A lysine stands out from the strands of this site, with a histidine and an arginine to one side and a run of hydrophobic side chains to the other. The target is a bacterial HicA family toxin from a type II toxin-antitoxin system, and the binder is a nanobody. Every structure and binding effect here is computed rather than measured.

Target sequence: MARLKPLPFREIKRRLELKGFVEASQRGSHVKFIRRSLTSIDTVVVPKKTEVPVGTLRSILSQAHIRPEDWDRLE

Starting nanobody: EVQLVESGGGLVQPGGSLTLSCAASGFTFSEYDMAWYRQAPGKKRELVAYILENGIIVYMKSVKGRFTISRDNAKNSVYLQMNSLRAEDTAVYYCAATDFLPRPKYWGQGTLVTVSS

Predicted structure:
Amino acid sequence: MARLKPLPFREIKRRLELKGFVEASQRGSHVKFIRRSLTSIDTVVVPKKTEVPVGTLRSILSQAHIRPEDWDRLE
Amino acid sequence: EVQLVESGGGLVQPGGSLTLSCAASGFTFSEYDMAWYRQAPGKKRELVAYILENGIIVYMKSVKGRFTISRDNAKNSVYLQMNSLRAEDTAVYYCAATDFLPRPKYWGQGTLVTVSS
């Protein structure tokens, strides 16, 4: 079972982009990424931090519909 | 109290046009993404078009080039111009609003569009 670890914004952005997300807007220190799926749109908001904690990262993966094992392979 | 009220649905012939409107209240409209979804009988609700708070637009492939979403922040309204309508566009169309931060999505009650000869 994959275990999430805290990551900087730069690495989260890189991995989201590898999964087809694009940066679409920003409000303050929060950046919204979007990806069109077959019948919907995935939106995910990521804080611009040097260390995004695991709890927030878990929420990000849930919003992005990315399994933790698939996420870990993007390292 | 949040309200999203759709209007403009009706019966139209194939190849025809309709404009749907959605009037919003109870939240800061300019800060929300807005969208049109539709649900045909026996089918799951599906995205039609999405417009971000900053005006970026995404269309589903089945409607791109035929439908146009727009918003008017001064009137707290979002619109869907539907051209070249086809029988498969028959559905209840729902307006939806989503905050920038992940929050409960708000839904209208829907407006029926029927495309039939």

Numbering is sequential along each chain and follows no antibody scheme. That lysine, the target's Lys32, forms salt bridges with the binder's Asp33 in CDR1 and Glu53 in CDR2, while Phe100 in CDR3 rests against it. The nanobody's framework meets the target loop around Thr39. This design is our first lead.

## Positions 54, 100 and 102

The first variant swaps the binder's asparagine 54 to glutamine, phenylalanine 100 to glutamate and proline 102 to leucine. On the target, Asn54 hydrogen-bonds to the Ala24 backbone, Phe100 covers Ser25 through Arg27, His30 and Lys32, and Pro102 meets Val45 and Gln63.

Given these swaps, the variant is expected to fall far short of the starting design. It finds no reliable pose. Losing the broad aromatic contact is a plausible cause, though not an isolated one.

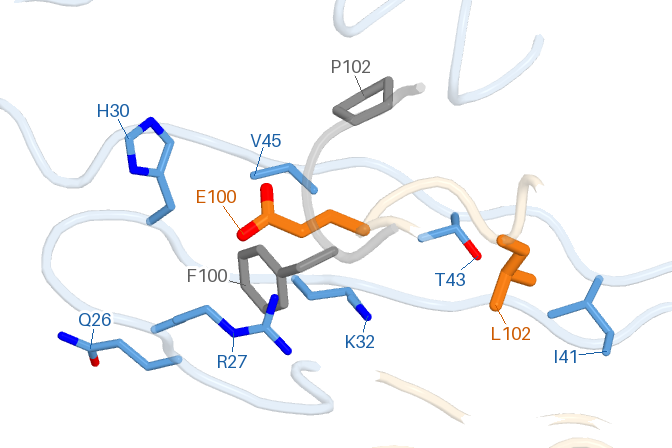
Phenylalanine 100 to glutamate and proline 102 to leucine, with old side chains gray, new ones orange, and target residues including His30, Lys32 and Val45 blue. Throughout, dashed lines are the polar contacts of just the one model drawn; the description keeps to bonds found in a majority of the models.

## Position 101

Here the only swap is leucine 101 to phenylalanine. The leucine leans on the target's His30.

This one is predicted to bind more tightly, and it becomes the current lead. Phe101 keeps His30 and also reaches the target's Val45, so the larger ring probably buries more hydrophobic surface.

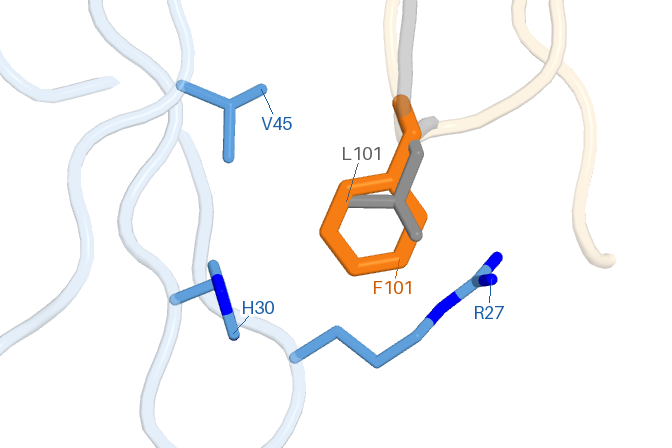
Leucine 101 to phenylalanine, beside the target's Arg27, His30 and Val45.

## Positions 50, 100 and 101

Next come tyrosine 50 to asparagine, phenylalanine 100 to threonine and phenylalanine 101 to serine. Tyr50 lies on the target's Ile41, and both phenylalanines cover its His30 and Val45.

In this binder, the swaps sharply reduce predicted binding, and the lead stays. No dependable pose emerges, presumably because small polar groups cannot replace so much ring surface.

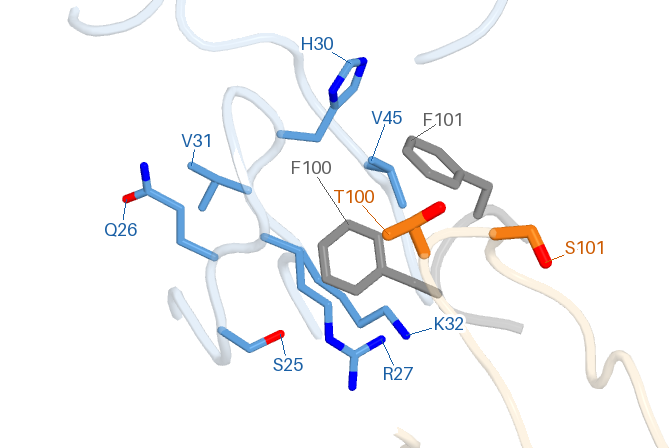
Phenylalanine 100 to threonine and phenylalanine 101 to serine, near the target's His30, Lys32 and Val45.

## Positions 56, 98 and 104

This variant takes isoleucine 56 to arginine, threonine 98 to phenylalanine and proline 104 to isoleucine. Ile56, in CDR2, touches the target's Ala24; the two CDR3 residues have no lasting contact.

The computed effect on affinity is beneficial, and all three swaps join the current lead. Arg56 keeps Ala24 and hydrogen-bonds to the target's Glu23 backbone, while Phe98 and Ile104 stay unengaged. Elsewhere, the binder's Tyr37 gains a hydrogen bond to target Ser40, Asp99 loses its salt bridge to target Arg27, and Phe100 leaves target Ser25. The new bonds may explain the gain, but so might a reshaped CDR3.

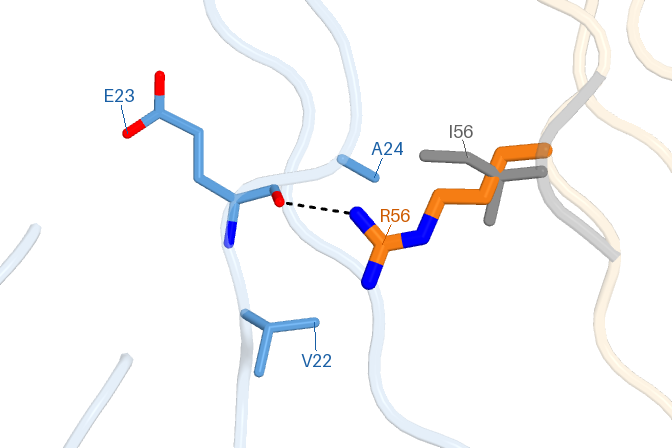
Isoleucine 56 to arginine, beside the target's Val22, Glu23 and Ala24.

## Positions 56, 100 and 101

The swaps are arginine 56 to tryptophan, phenylalanine 100 to aspartate and phenylalanine 101 to glutamine. Arg56 holds the target's Glu23 backbone, and the rings sit over its His30 and Val45.

With these swaps, the variant is expected to bind far less well than the current lead. Trp56 keeps only target Ala24, Gln101 disengages, and Asp100 pairs with target Lys32. A new salt bridge apparently cannot repay the lost packing and hydrogen bond.

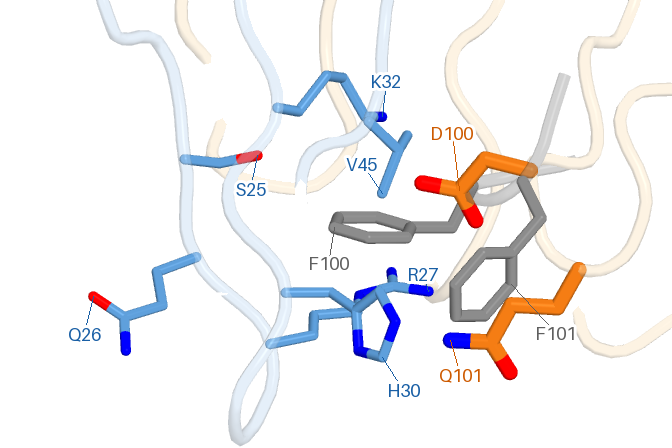
Phenylalanine 100 to aspartate and phenylalanine 101 to glutamine, with the target's His30, Lys32 and Val45.

## Positions 58, 100 and 101

Now we have valine 58 to isoleucine, phenylalanine 100 to threonine and phenylalanine 101 to tryptophan. On the target, Val58 touches Ile41, Phe100 spans Gln26, Arg27, His30, Lys32 and Val45, and Phe101 shares His30 and Val45.

The prediction is a much looser complex. Ile58 shifts to the target's Ile34 and Arg36, Trp101 meets its Val45 and Thr56, and Thr100 retains only Val45. The shrunken footprint at 100 may outweigh the gains, which include a salt bridge from binder Glu31 to target Arg27.

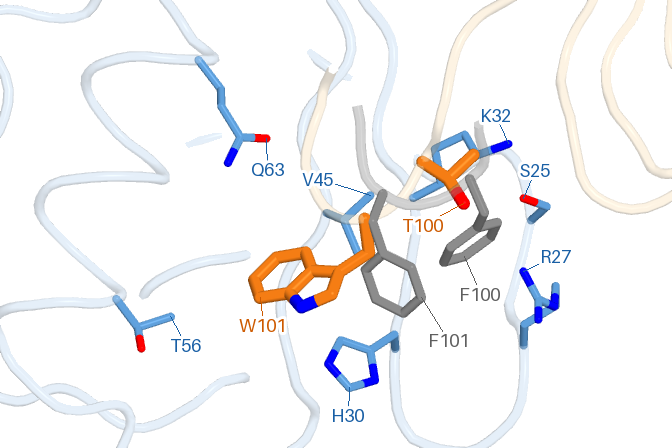
Phenylalanine 100 to threonine and phenylalanine 101 to tryptophan, near the target's His30, Val45 and Thr56.

## Positions 50, 56 and 59

These swaps all fall in CDR2: tyrosine 50 to asparagine, arginine 56 to histidine and tyrosine 59 to serine. The old residues engage the target's Ile41, Glu23 and Arg36, respectively.

Together they greatly reduce modelled binding. Asn50 still reaches Ile41, but His56 and Ser59 only graze the target, their hydrogen bonds gone. The binder's Glu31 also loses its bond to target Arg27, and its Lys64 approaches the like-charged Arg36. The loss probably reflects a general loosening.

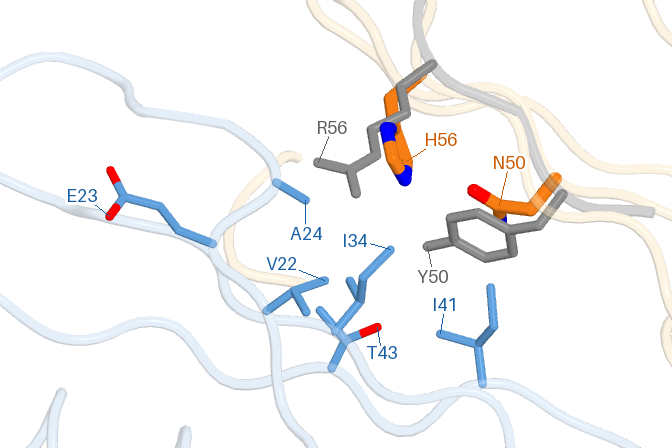
Arginine 56 to histidine and tyrosine 50 to asparagine, with the target's Glu23, Ala24 and Ile41.

## Position 105

Lysine 105 to glutamate reverses a CDR3 charge that has no stable partner on the target.

No effect on affinity is expected, and the swap is not kept. Glu105 finds no partner either. The binder's Phe101 slips off target His30, seemingly at little cost.

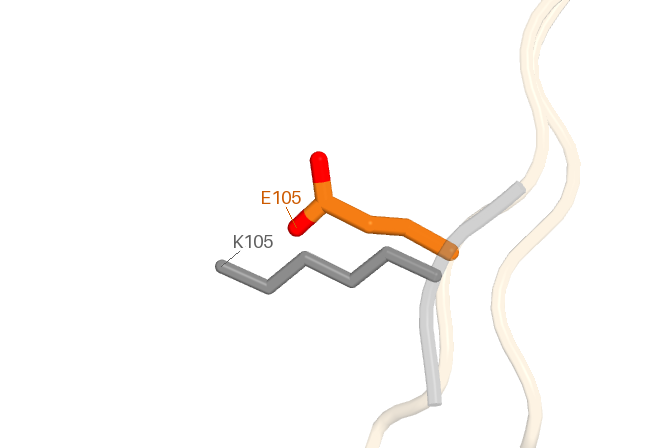
Lysine 105 to glutamate, with no target residue close enough to draw.

## Position 32

Tyrosine 32 to phenylalanine removes a hydroxyl from a CDR1 residue that makes no persistent target contact.

Given this swap, the variant is expected to roughly equal the current lead, which stays. Phe32 is likewise unengaged, so the hydroxyl appears dispensable.

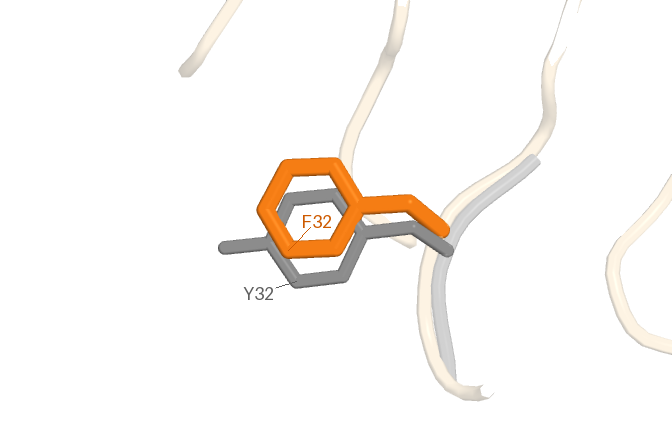
Tyrosine 32 to phenylalanine, too far from the target for any of its residues to appear.

## Position 33

Aspartate 33 to tryptophan replaces the CDR1 carboxylate that pairs with the target's Lys32.

This variant is predicted to be far looser, and it has no credible pose. The bulky, neutral indole cannot form the salt bridge and may also crowd the lysine.

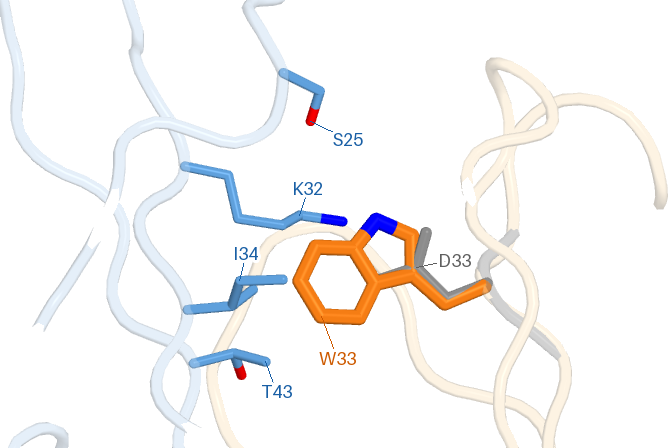
Aspartate 33 to tryptophan, laid onto the earlier design's pose near the target's Lys32, Ile34 and Thr43.

## Positions 59, 99 and 101

This variant combines tyrosine 59 to valine, aspartate 99 to isoleucine and phenylalanine 101 to methionine. On the target, the Tyr59 backbone bonds to Arg36, Asp99 brushes Arg27, and Phe101 covers His30 and Val45.

In this binder, the combination cuts predicted binding severely. Without a trustworthy pose, the contacts cannot tell us which swap is responsible.

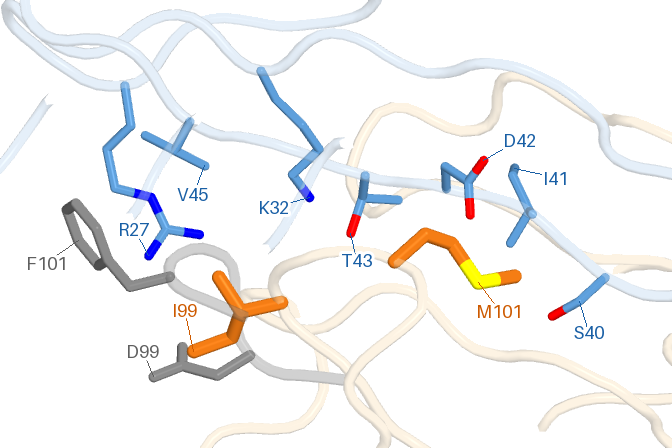
Phenylalanine 101 to methionine and aspartate 99 to isoleucine, overlaid on the earlier pose with the target's Arg27, Lys32 and Val45.

## Positions 54, 99 and 101

Here the swaps are asparagine 54 to tyrosine, aspartate 99 to proline and phenylalanine 101 to aspartate. Asn54 bonds to the target's Ala24 backbone, Asp99 skims its Arg27, and Phe101 rests on its His30 and Val45.

The expected effect on affinity is strongly detrimental. Tyr54 lies against target Ser25, Pro99 grazes target Lys32, and Asp101 makes no lasting contact. The binder's Glu53 trades Ser25 and Lys32 for Arg27. A carboxylate probably suits the Val45 patch poorly, though the lost backbone bond may matter too.

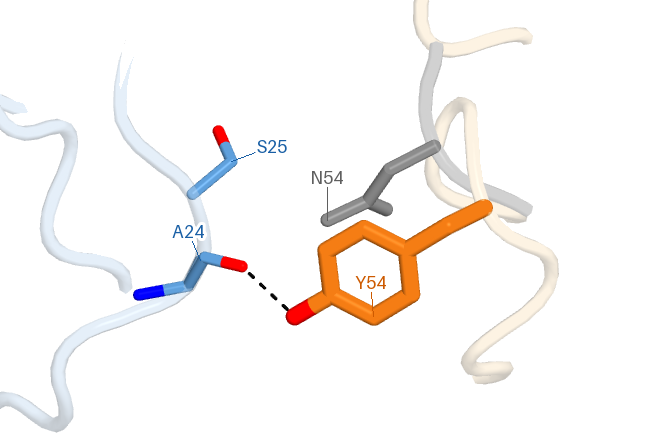
Asparagine 54 to tyrosine, beside the target's Ala24 and Ser25.

## Positions 33, 52 and 101

Aspartate 33 to tryptophan returns, with leucine 52 to glutamine and phenylalanine 101 to threonine. On the target, Asp33 pairs with Lys32, Leu52 touches Ala24, and Phe101 meets His30 and Val45.

Given all three, the variant is expected to trail the current lead badly. No clear pose forms. Trp33 does this on its own, so we learn little about the other two.

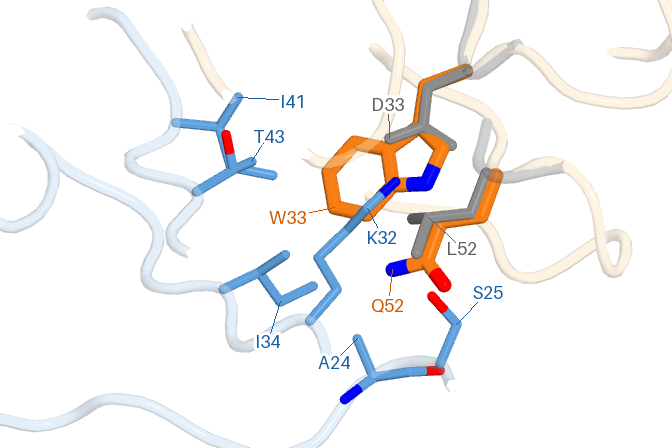
Aspartate 33 to tryptophan and leucine 52 to glutamine, placed on the earlier pose by the target's Ala24, Lys32 and Ile34.

## Positions 32, 102 and 105

Tyrosine 32 to phenylalanine and lysine 105 to glutamate return, with proline 102 to glycine. Only the proline reaches the target, lightly brushing Thr43, Val45 and Gln63.

The prediction is tighter binding, and all three swaps enter the current lead. None of the new residues holds a target contact, but the binder's Phe100 gains a backbone hydrogen bond to target Lys32, while its Glu53 loses the salt bridge to that lysine. Since the other swaps are neutral singly, glycine may be letting CDR3 settle, though a joint effect remains possible.

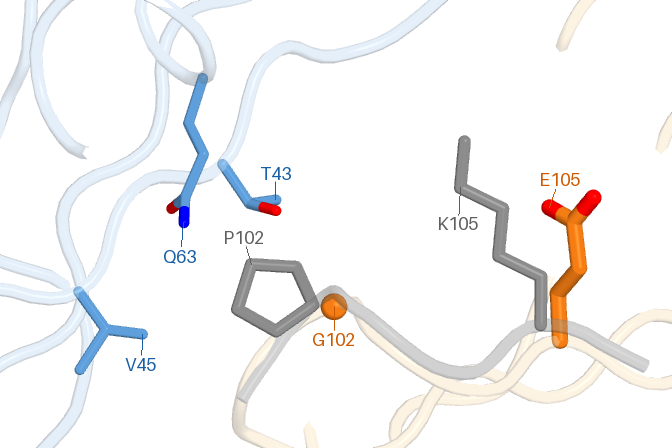
Proline 102 to glycine and lysine 105 to glutamate, with the target's Thr43, Val45 and Gln63.

## Positions 50, 54 and 101

Next are tyrosine 50 to leucine, asparagine 54 to serine and phenylalanine 101 to methionine. Their target partners are, in turn, Ile41, the Ala24 backbone, and His30 with Val45.

In this binder, the swaps weaken computed binding greatly. Leu50 and Met101 keep the same partners, while Ser54 loses the hydrogen bond. Serine may be too short, and the aliphatic replacements may pack less fully than rings.

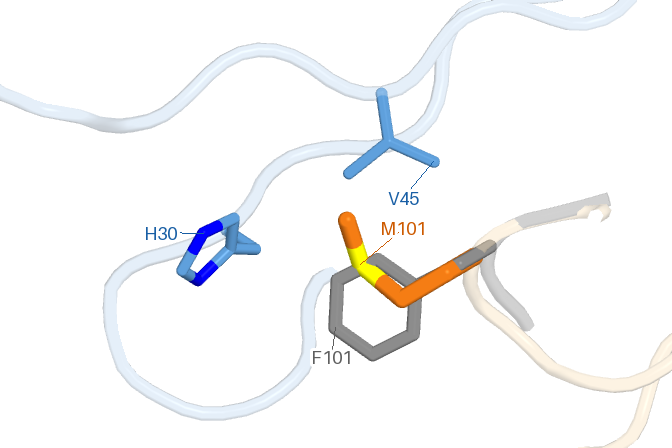
Phenylalanine 101 to methionine, against the target's His30 and Val45.

## Positions 31, 54 and 101

This variant takes glutamate 31 to tryptophan, asparagine 54 to threonine and phenylalanine 101 to tryptophan. The Glu31 backbone bonds to the target's Arg27, Asn54 bonds to its Ala24, and Phe101 covers its His30 and Val45.

The predicted effect on affinity is detrimental, though less drastically. Trp31 keeps the backbone bond and Trp101 keeps both partners, but Thr54 merely skims target Ala24 and Ser25. The missing hydrogen bond at 54 is again a reasonable suspect.

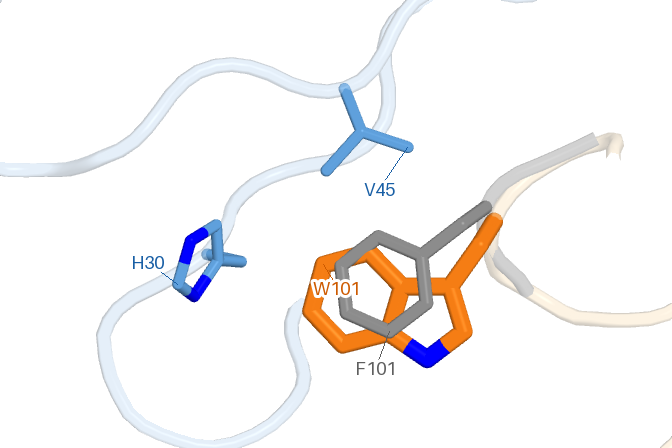
Phenylalanine 101 to tryptophan, beside the target's His30 and Val45.

## Positions 33, 99 and 101

The swaps are aspartate 33 to isoleucine, aspartate 99 to tyrosine and phenylalanine 101 to glutamate. Asp33 pairs with the target's Lys32, which Asp99 now grazes, and Phe101 lies on its His30 and Val45.

Given these, the variant is expected to fall far below the current lead. It has no settled pose, plausibly because the salt bridge and a hydrophobic contact go together.

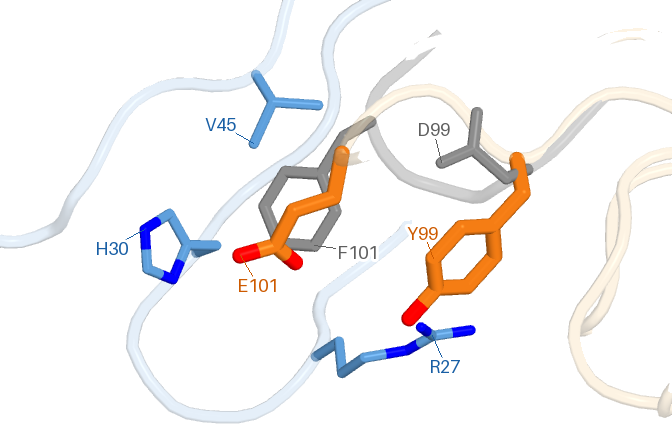
Phenylalanine 101 to glutamate and aspartate 99 to tyrosine, laid onto the earlier pose near the target's Arg27, His30 and Val45.

## Position 33 again

Aspartate 33 to tyrosine puts a phenol in place of the salt-bridge partner of the target's Lys32.

Binding is predicted to be much looser. Tyr33 lies along the lysine and the binder's Glu53 regains its salt bridge there, but its Glu31 loses the backbone bond to target Arg27. Neither packing nor a neighbouring acid seems to substitute for aspartate here.

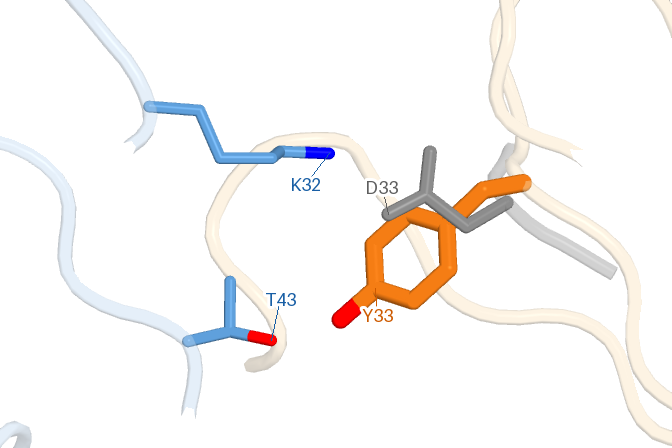
Aspartate 33 to tyrosine, with the target's Lys32 and Thr43.

## What this target wants

The best design carries leucine 101 to phenylalanine, isoleucine 56 to arginine, threonine 98 to phenylalanine, proline 104 to isoleucine, tyrosine 32 to phenylalanine, proline 102 to glycine and lysine 105 to glutamate. It is predicted to bind far better than the start, with a confidently modelled interface.

Final nanobody: EVQLVESGGGLVQPGGSLTLSCAASGFTFSEFDMAWYRQAPGKKRELVAYILENGRIVYMKSVKGRFTISRDNAKNSVYLQMNSLRAEDTAVYYCAAFDFFGRIEYWGQGTLVTVSS

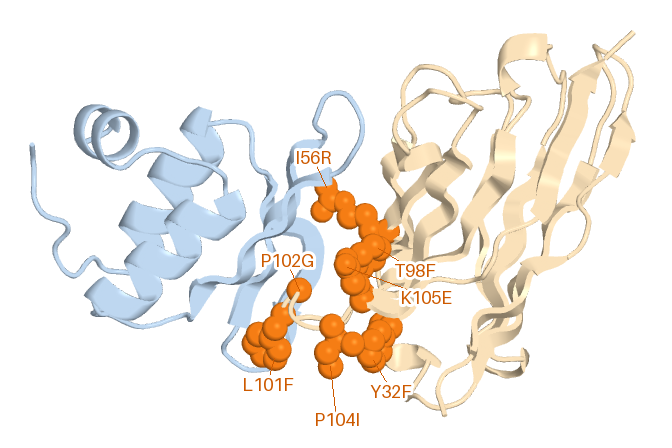
The whole final complex, with the target pale blue, the binder pale orange and side chains that differ from the start as orange spheres.

The predictions favor a small acid at binder position 33, facing the target's Lys32, and phenylalanines at 100 and 101 over its His30 and Val45. Single swaps support Asp33 and Phe101; the case for Phe100 rests on combined swaps and its broad footprint.

More tentatively, they favor side chains that can hydrogen-bond to the target's backbone at Ala24 and Glu23, as the binder's Asn54 and Arg56 do, and hydrophobic cover for target Ile41 from Tyr50 and Val58. The framework's Leu47 and Met60, never varied, hold the target loop around Thr39. Binder positions 32 and 105 tolerate the swaps tried, and glycine at 102 may help the CDR3 backbone reach the lysine.

The predictions argue against bulky neutral residues at 33, small polar or charged ones at 100 and 101, and swaps that give up the CDR2 hydrogen bonds.